# Nanobody mutations at the interface with a DjlA domain protein

## The starting interface

The starting design was a 125-residue nanobody modelled against a co-chaperone DjlA N-terminal domain-containing protein. All structures and binding effects were predicted by computation, and none was measured.

Target sequence: MALWDRIKESAQAMQSQLEAKKNDLKSGAFRDASMAMCALVAAADGNIDPEERRKVAQLIATNEVLQNFPADDLRARFEANCDKLTADFDFGKVSILQEVAKAKKKPAEARAVIQIGIVIGGADGDFDKDEQAVVREACYTLGLPPHEFDL

Starting nanobody: QVQLQESGGGLVQAGGSLRLSCTTSGFTFSSYILSWFRQAPGEEREFVGAILGSDDATDYADSVKGRFTISRDNAKNTFYLQMNSLKTEDTAVYYCAAGGMYSKHYYKAEKYDYWGQGTQVTVSS

A model of the two together, with the target as the first chain:
């Protein structure tokens, strides 16, 4: 199997696992943590350009699990998180990781937040090391070993 | 304390073979892309090839395809570069590296988190 095809399969498996748990992923804690995760990935290099925002908008519009929530609400939460990161990345990152931590109490929600991060970062195969590093940091925040997600 | 350590470098005649080893510790081997790079004097590091830590999926630079083979032994936390039909152009310092699995740009040195110190391979005519 070609190396790139195997990498894509790992990312696709994360989406499939999310969809299998769709009906268990409806809490406000999961909603908030997921939009925090999206903001961390979008801002991983310290900037949020229009393409990163468009990737998240596309995810909100098309992802079956995120369709558990009103799309306008998700976009508003994502943008509020982005504002904190843009205002002061280092201080804002602490705040956004606290939002991610909201999903820690329920292991299924915690795992799903990480899977959202991998799906948004790897959607077009451009999941770079800065983006992977913030998802790995979210793993530690949620008490999850990164290797469970091929991170 | 992530560590990568190359071994097996040396002097070899053109047409000959050499096997490099990279012994690793301090990370979960199966979660990474494992690669070899090389650097000739005055040049940038050049991608040689990569293998996933979790399976046998590989890719190679065109200049080494058919001559070099990467393999792994997860029980020993070691991966290898088998170099056959060596040419004088293969003379370089060879580095092993490990980086995150989800990167389609695994041929770029800046995508790798961890590096060995390098081992010299010299191919004489």
């Amino acid at each position: 199997m070609a190396l790139w095809d195997r990498i894509k399969e790992s990312a696709q498996a994360m989406q499939s696992q999310l969809e299998a748990k769709k009906n268990d992923l409806k809490s406000g804690a999961f909603r908030d943590a997921s939009m925090a995760m999206c903001a961390l990935v979008a801002a991983a290099d310290g900037n949020i350009d229009p393409e990163e925002r468009r990737k998240v908008a596309q995810l909100i519009a098309t992802n079956e699990v995120l369709q558990n929530f009103p799309a306008d609400d998700l976009r508003a939460r994502f943008e509020a998180n982005c504002d904190k990161l843009t205002a002061d990345f280092d201080f804002g990152k602490v705040s956004i990781l606290q939002e991610v931590a909201k999903a820690k109490k329920k292991p299924a929600e915690a795992r799903a937040v990480i899977q959202i991060g991998i799906v948004i970062g790897g959607a077009d195969g451009d999941f770079d090391k800065d983006e992977q590093a913030v998802v790995r940091e979210a793993c530690y925040t949620l008490g999850l070993p990164p290797h469970e997600f091929d991170l | 304390q992530v560590q990568l350590q190359e071994s097996g470098g040396g002097l070899v005649q053109a047409g000959g073979s050499l096997r490099l080893s990279c012994t690793t510790s301090g990370f979960t081997f199966s979660s990474y892309i494992l690669s070899w790079f090389r650097q000739a004097p005055g040049e940038e590091r050049e991608f040689v090839g990569a293998i996933l830590g979790s399976d046998d999926a590989t890719d190679y630079a065109d200049s080494v395809k058919g001559r070099f083979t990467i393999s792994r032994d997860n029980a020993k936390n070691t991966f290898y570069l088998q170099m056959n039909s060596l040419k004088t152009e293969d003379t370089a310092v060879y580095y092993c590296a490990a980086g995150g699995m989800y990167s389609k740009h695994y041929y770029k040195a800046e995508k790798y988190d961890y590096w060995g110190q390098g081992t010299q391979v010299t191919v004489s005519s």

Numbering is sequential along each chain rather than by an antibody scheme, and residues belong to the nanobody unless marked as the target's.

In CDR1, T28 lay against target H147 and S31 against target D150. CDR2 covered the target's helical L3 and R6, with D55 forming a salt bridge to the arginine. In CDR3, Y102 nestled among target S10, A11, I118, F127, D150 and L151, while K104 and H105 met the target loop at G125 and D126.

## Contacts across the three CDRs

The first mutant combined I33→L and H105→Y, and predicted binding was essentially unchanged. I33 had grazed target I7, whereas leucine rested on target L3. Tyrosine packed against target D126 in place of the histidine's hydrogen bond, and Y102 lost its hydrogen bond to target S10. Gains and losses may have cancelled, and the start remained the working design.

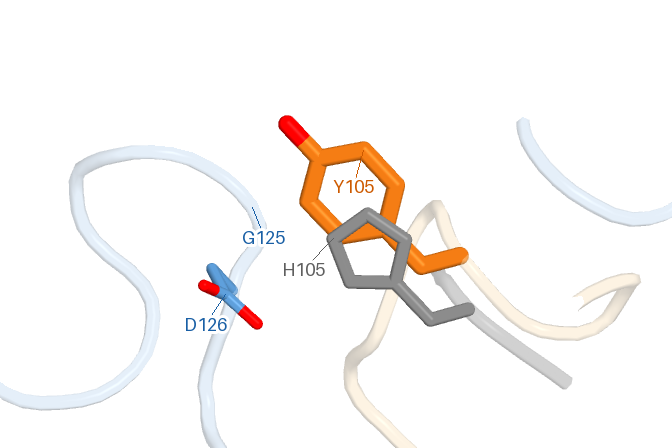
H105→Y beside target G125 and D126, with the old side chain in gray, the new one in orange and target residues in blue. In every panel, a dashed line is a polar contact in that particular model; the text follows the consensus of the predictions, so the two can differ.

With S31→M, predicted affinity fell sharply. Serine had sat against target D150, but the mutant could not be placed reliably on the target. A long hydrophobic side chain may fit poorly beside that carboxylate.

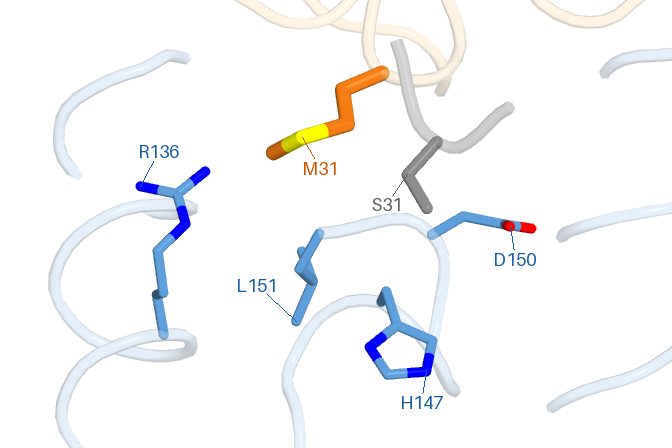
S31→M with target R136, H147, D150 and L151.

A109→P scored level with the working design and was not kept. Neither residue at this CDR3 position made a persistent target contact, and the loop apparently tolerated proline's restricted backbone.

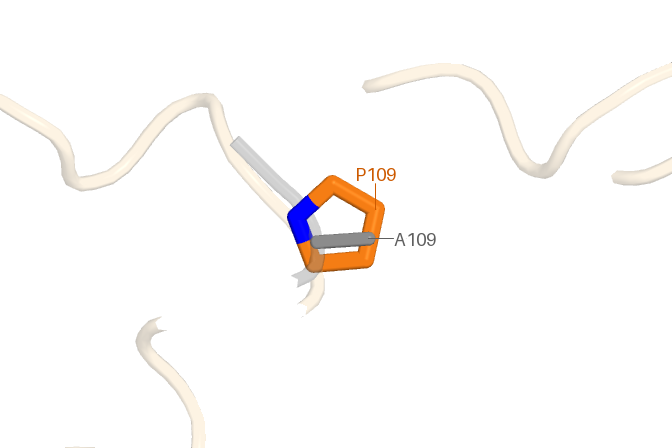
A109→P, with no target residue near enough to be drawn.

A57→F in CDR2 left predicted affinity about the same and was set aside. Alanine had touched target L3 and R6, while phenylalanine touched target M1 and R6, and the Y102 hydrogen bond to target S10 disappeared. The ring seemed only to trade one hydrophobic partner for another.

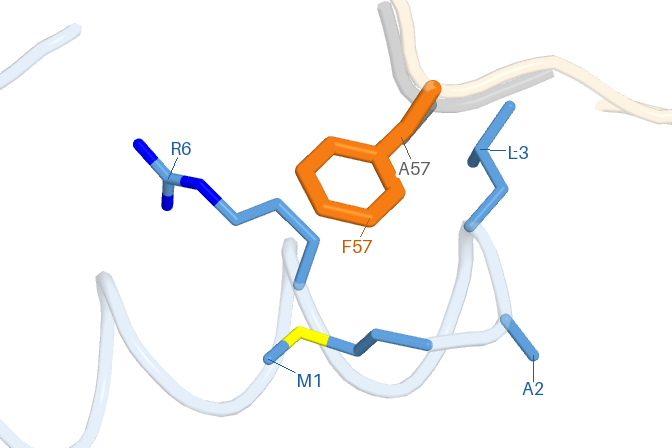
A57→F near target M1, A2, L3 and R6.

A50→W greatly reduced predicted binding. Alanine had only brushed target L3, and tryptophan yielded no dependable binding pose. There was probably too little room for an indole at the base of CDR2.

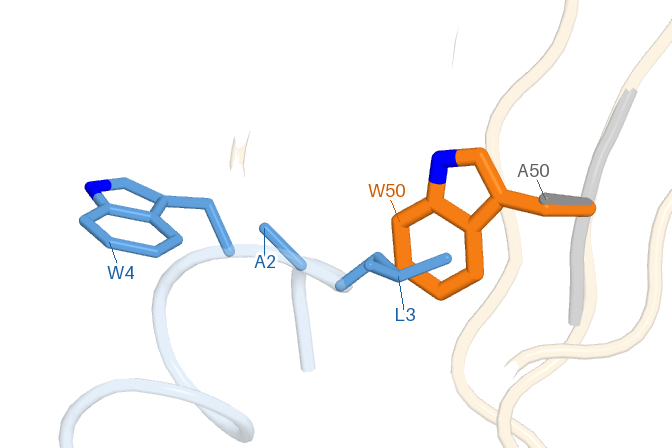
A50→W laid onto the earlier design's pose, with target A2, L3 and W4.

## The central stretch of CDR3

The G100→W mutant scored far below the working design. Glycine had made marginal contact with target Q132, and the mutant's placement was uncertain. Added bulk or the loss of glycine's backbone freedom could have disturbed the loop.

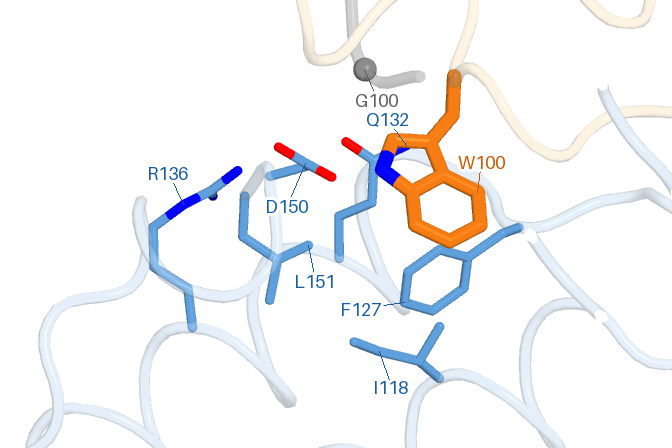
G100→W among target I118, F127, Q132, R136, D150 and L151.

When M101→R and Y102→R were made together, predicted affinity decreased steeply. M101 had leaned on target D150, and Y102 had supplemented its extensive packing with hydrogen bonds to target S10 and the target F149 backbone. No reliable complex emerged. Losing the enclosed aromatic ring was a plausible cause, although this mutant alone could not separate the two mutations.

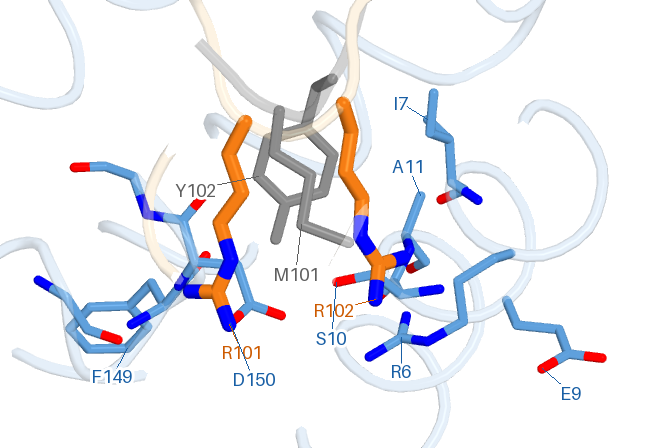
M101→R and Y102→R laid onto the earlier design's pose, with target residues including S10, A11, F149 and D150.

S103→T improved predicted binding and entered the working design. Serine had lightly touched target W4, I7 and F127; threonine lightly touched target W4, I7 and G125, and A57 lost its packing against target L3. These contacts did not explain the gain, though the branched side chain may have steadied the loop.

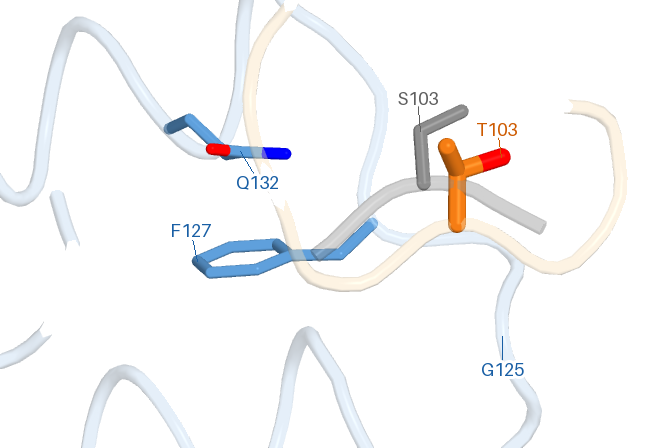
S103→T near target G125, F127 and Q132.

Pairing H105→Y with Y106→E caused a large fall in predicted affinity. H105 had hydrogen-bonded to target D126 and Y106 had covered target L3 and W4, but the mutant had no well-defined pose. Glutamate would be expected to suit that hydrophobic patch poorly, although it was not tested alone.

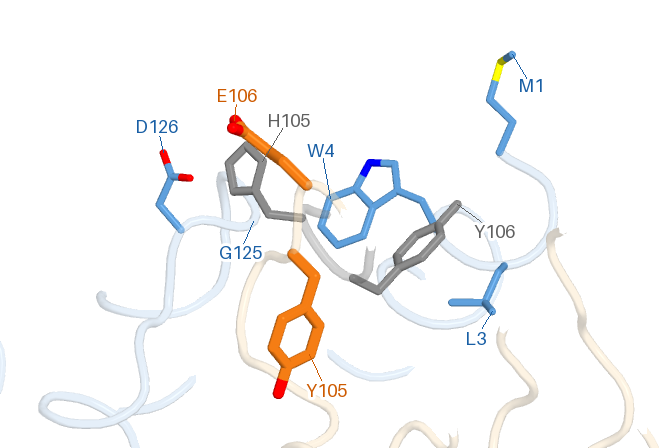
H105→Y and Y106→E laid onto the earlier design's pose, with target M1, L3, W4, G125 and D126.

With M101→R and Y112→Q, predicted affinity rose, and both were carried forward. Methionine had packed against target I7 and D150, with a backbone hydrogen bond to target Q132. Arginine stayed against target D150, formed a salt bridge with it, and hydrogen-bonded to target S10 as Y102 lost that bond. Q112 skimmed target K129, whereas tyrosine had lacked a steady contact. A57 regained target L3, and Y106 lost target W4.

Charge pairing offered a reasonable explanation, but neither mutation was isolated. The acceptance of R101 here also pointed to Y102→R as the likelier problem in the double-arginine mutant.

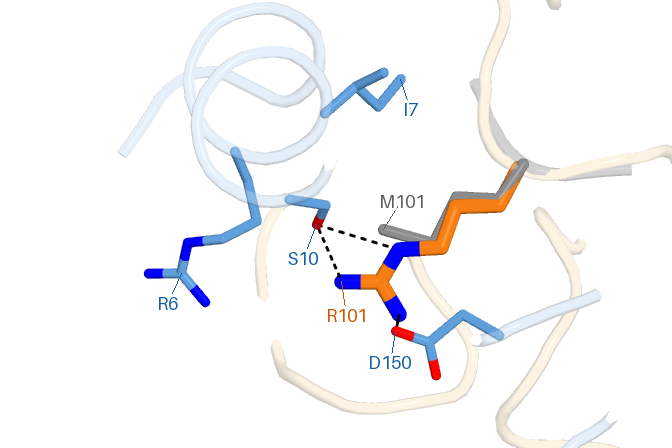
M101→R with target R6, I7, S10 and D150.

## The target's acidic loop and adjoining helix

H105→Y on its own made no appreciable difference to predicted binding, so histidine stayed. Packing again replaced the hydrogen bond to target D126. Y102 gained a backbone-to-backbone hydrogen bond with target F127, and D113 came against target K129. This tolerance suggested that Y106→E had driven the loss in the earlier pair.

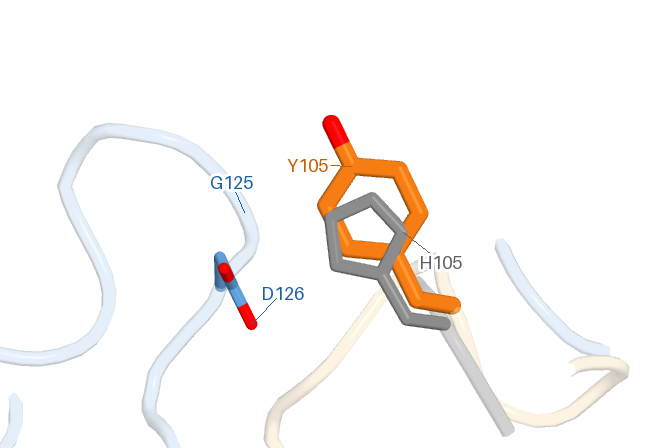
H105→Y next to target G125 and D126.

K111→Q increased predicted affinity and was adopted. Lysine had scarcely reached target D128, whereas glutamine packed against it and hydrogen-bonded to the target K129 backbone. Salt bridges appeared from K104 to target D126 and from D113 to target R136, and the Q112 backbone hydrogen-bonded to target K129. The shorter, neutral amide may have let this stretch settle against a surface of mixed charge.

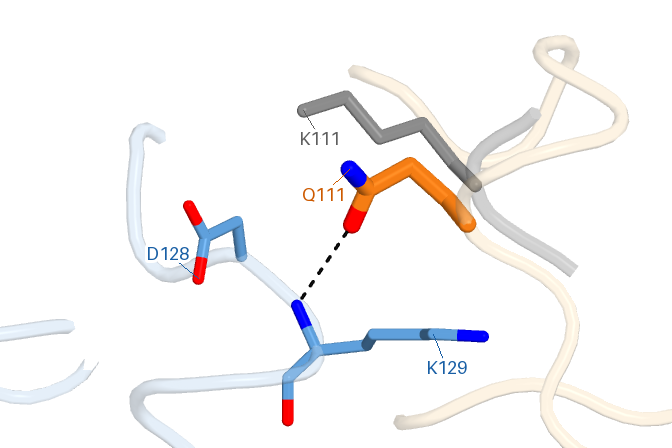
K111→Q beside target D128 and K129.

After D113→W, predicted binding was severely reduced. Aspartate had paired with target R136, and the mutant could not be positioned with confidence. Both the lost charge and the added bulk may have contributed.

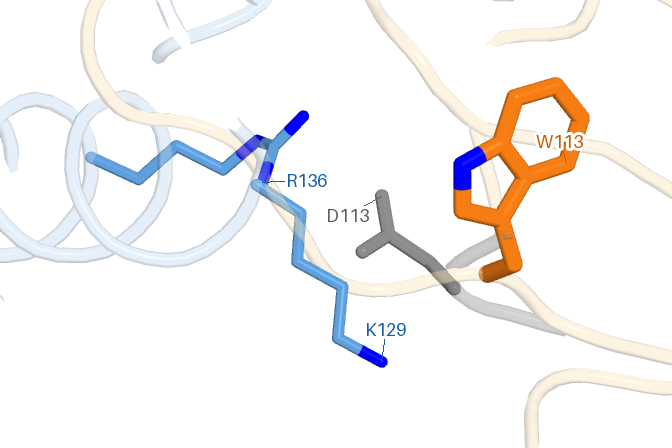
D113→W laid onto the earlier design's pose, with target K129 and R136.

T103→Y scored below the working design. By this stage threonine was hydrogen-bonded to the target G125 backbone. Tyrosine instead spread over target D126, F127 and D128, while H105 lost its bond to target D126 and Q111 its packing against target D128. The ring appeared to make its contacts at its neighbours' expense.

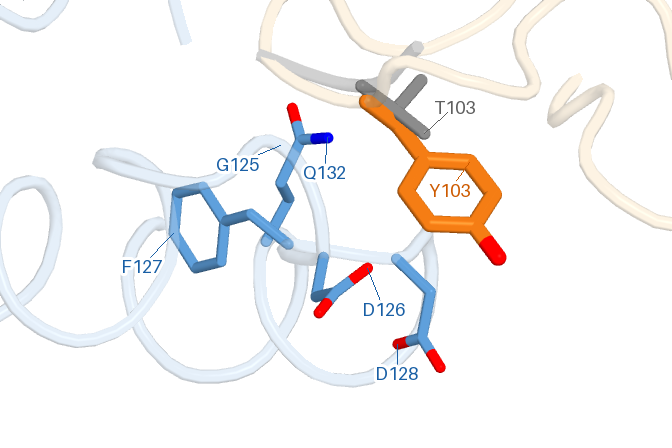
T103→Y with target G125, D126, F127, D128 and Q132.

## The target's N-terminal helix and the K129 edge

The charge reversal D55→R left predicted affinity roughly unchanged and was not retained. Aspartate had formed a salt bridge with target R6. Arginine still packed there, despite the like charge, and bridged to target E9 instead, which may have offset the repulsion.

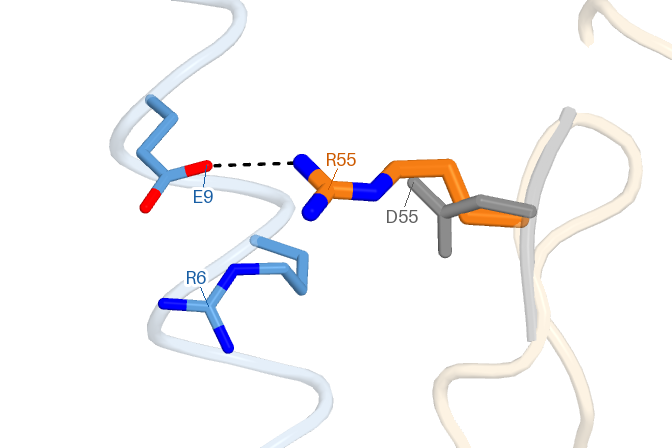
D55→R with target R6 and E9.

Predicted affinity decreased when A57→V was combined with Q111→A. Valine kept alanine's contacts with target L3 and R6, although D55 no longer packed against the latter. A111 merely grazed target K129, giving up glutamine's hydrogen bond and its packing against target D128. That loss seemed the likelier cause, but a cost from valine could not be excluded.

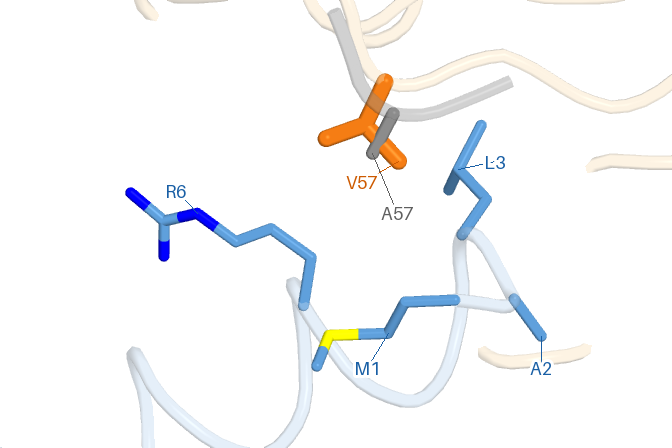
A57→V near target M1, A2, L3 and R6.

## The resulting interface

The best design carried M101→R, S103→T, K111→Q and Y112→Q, all in CDR3. It scored far above the start, and its interface was predicted with confidence.

Final nanobody: QVQLQESGGGLVQAGGSLRLSCTTSGFTFSSYILSWFRQAPGEEREFVGAILGSDDATDYADSVKGRFTISRDNAKNTFYLQMNSLKTEDTAVYYCAAGGRYTKHYYKAEQQDYWGQGTQVTVSS

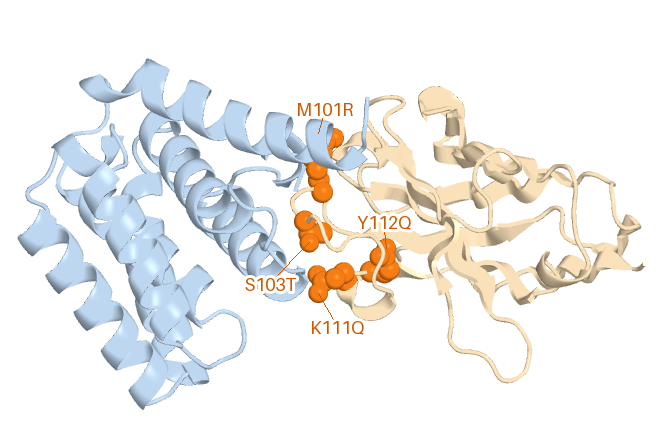
The final complex, with the target in pale blue, the nanobody in pale orange and side chains that differ from the start as orange spheres.

The predictions favored an aromatic core surrounded by well-matched polar groups. Y102 filled the site around target I118 and F127, and Y106 covered the hydrophobic face near target L3. Around them, the preferred residues were a compact threonine at 103, a neutral amide at 111 and an acid at 113 facing target R136. Arginine at 101, facing target D150, was favored in combination with Q112.

Positions 33, 55, 57, 105 and 109 each tolerated a substitution without predicted benefit. The predictions argued against large side chains at 31, 50, 100, 103 and 113 and, on the less direct evidence of paired mutations, against trimming Q111 to alanine or replacing Y102 or Y106 with a charged residue.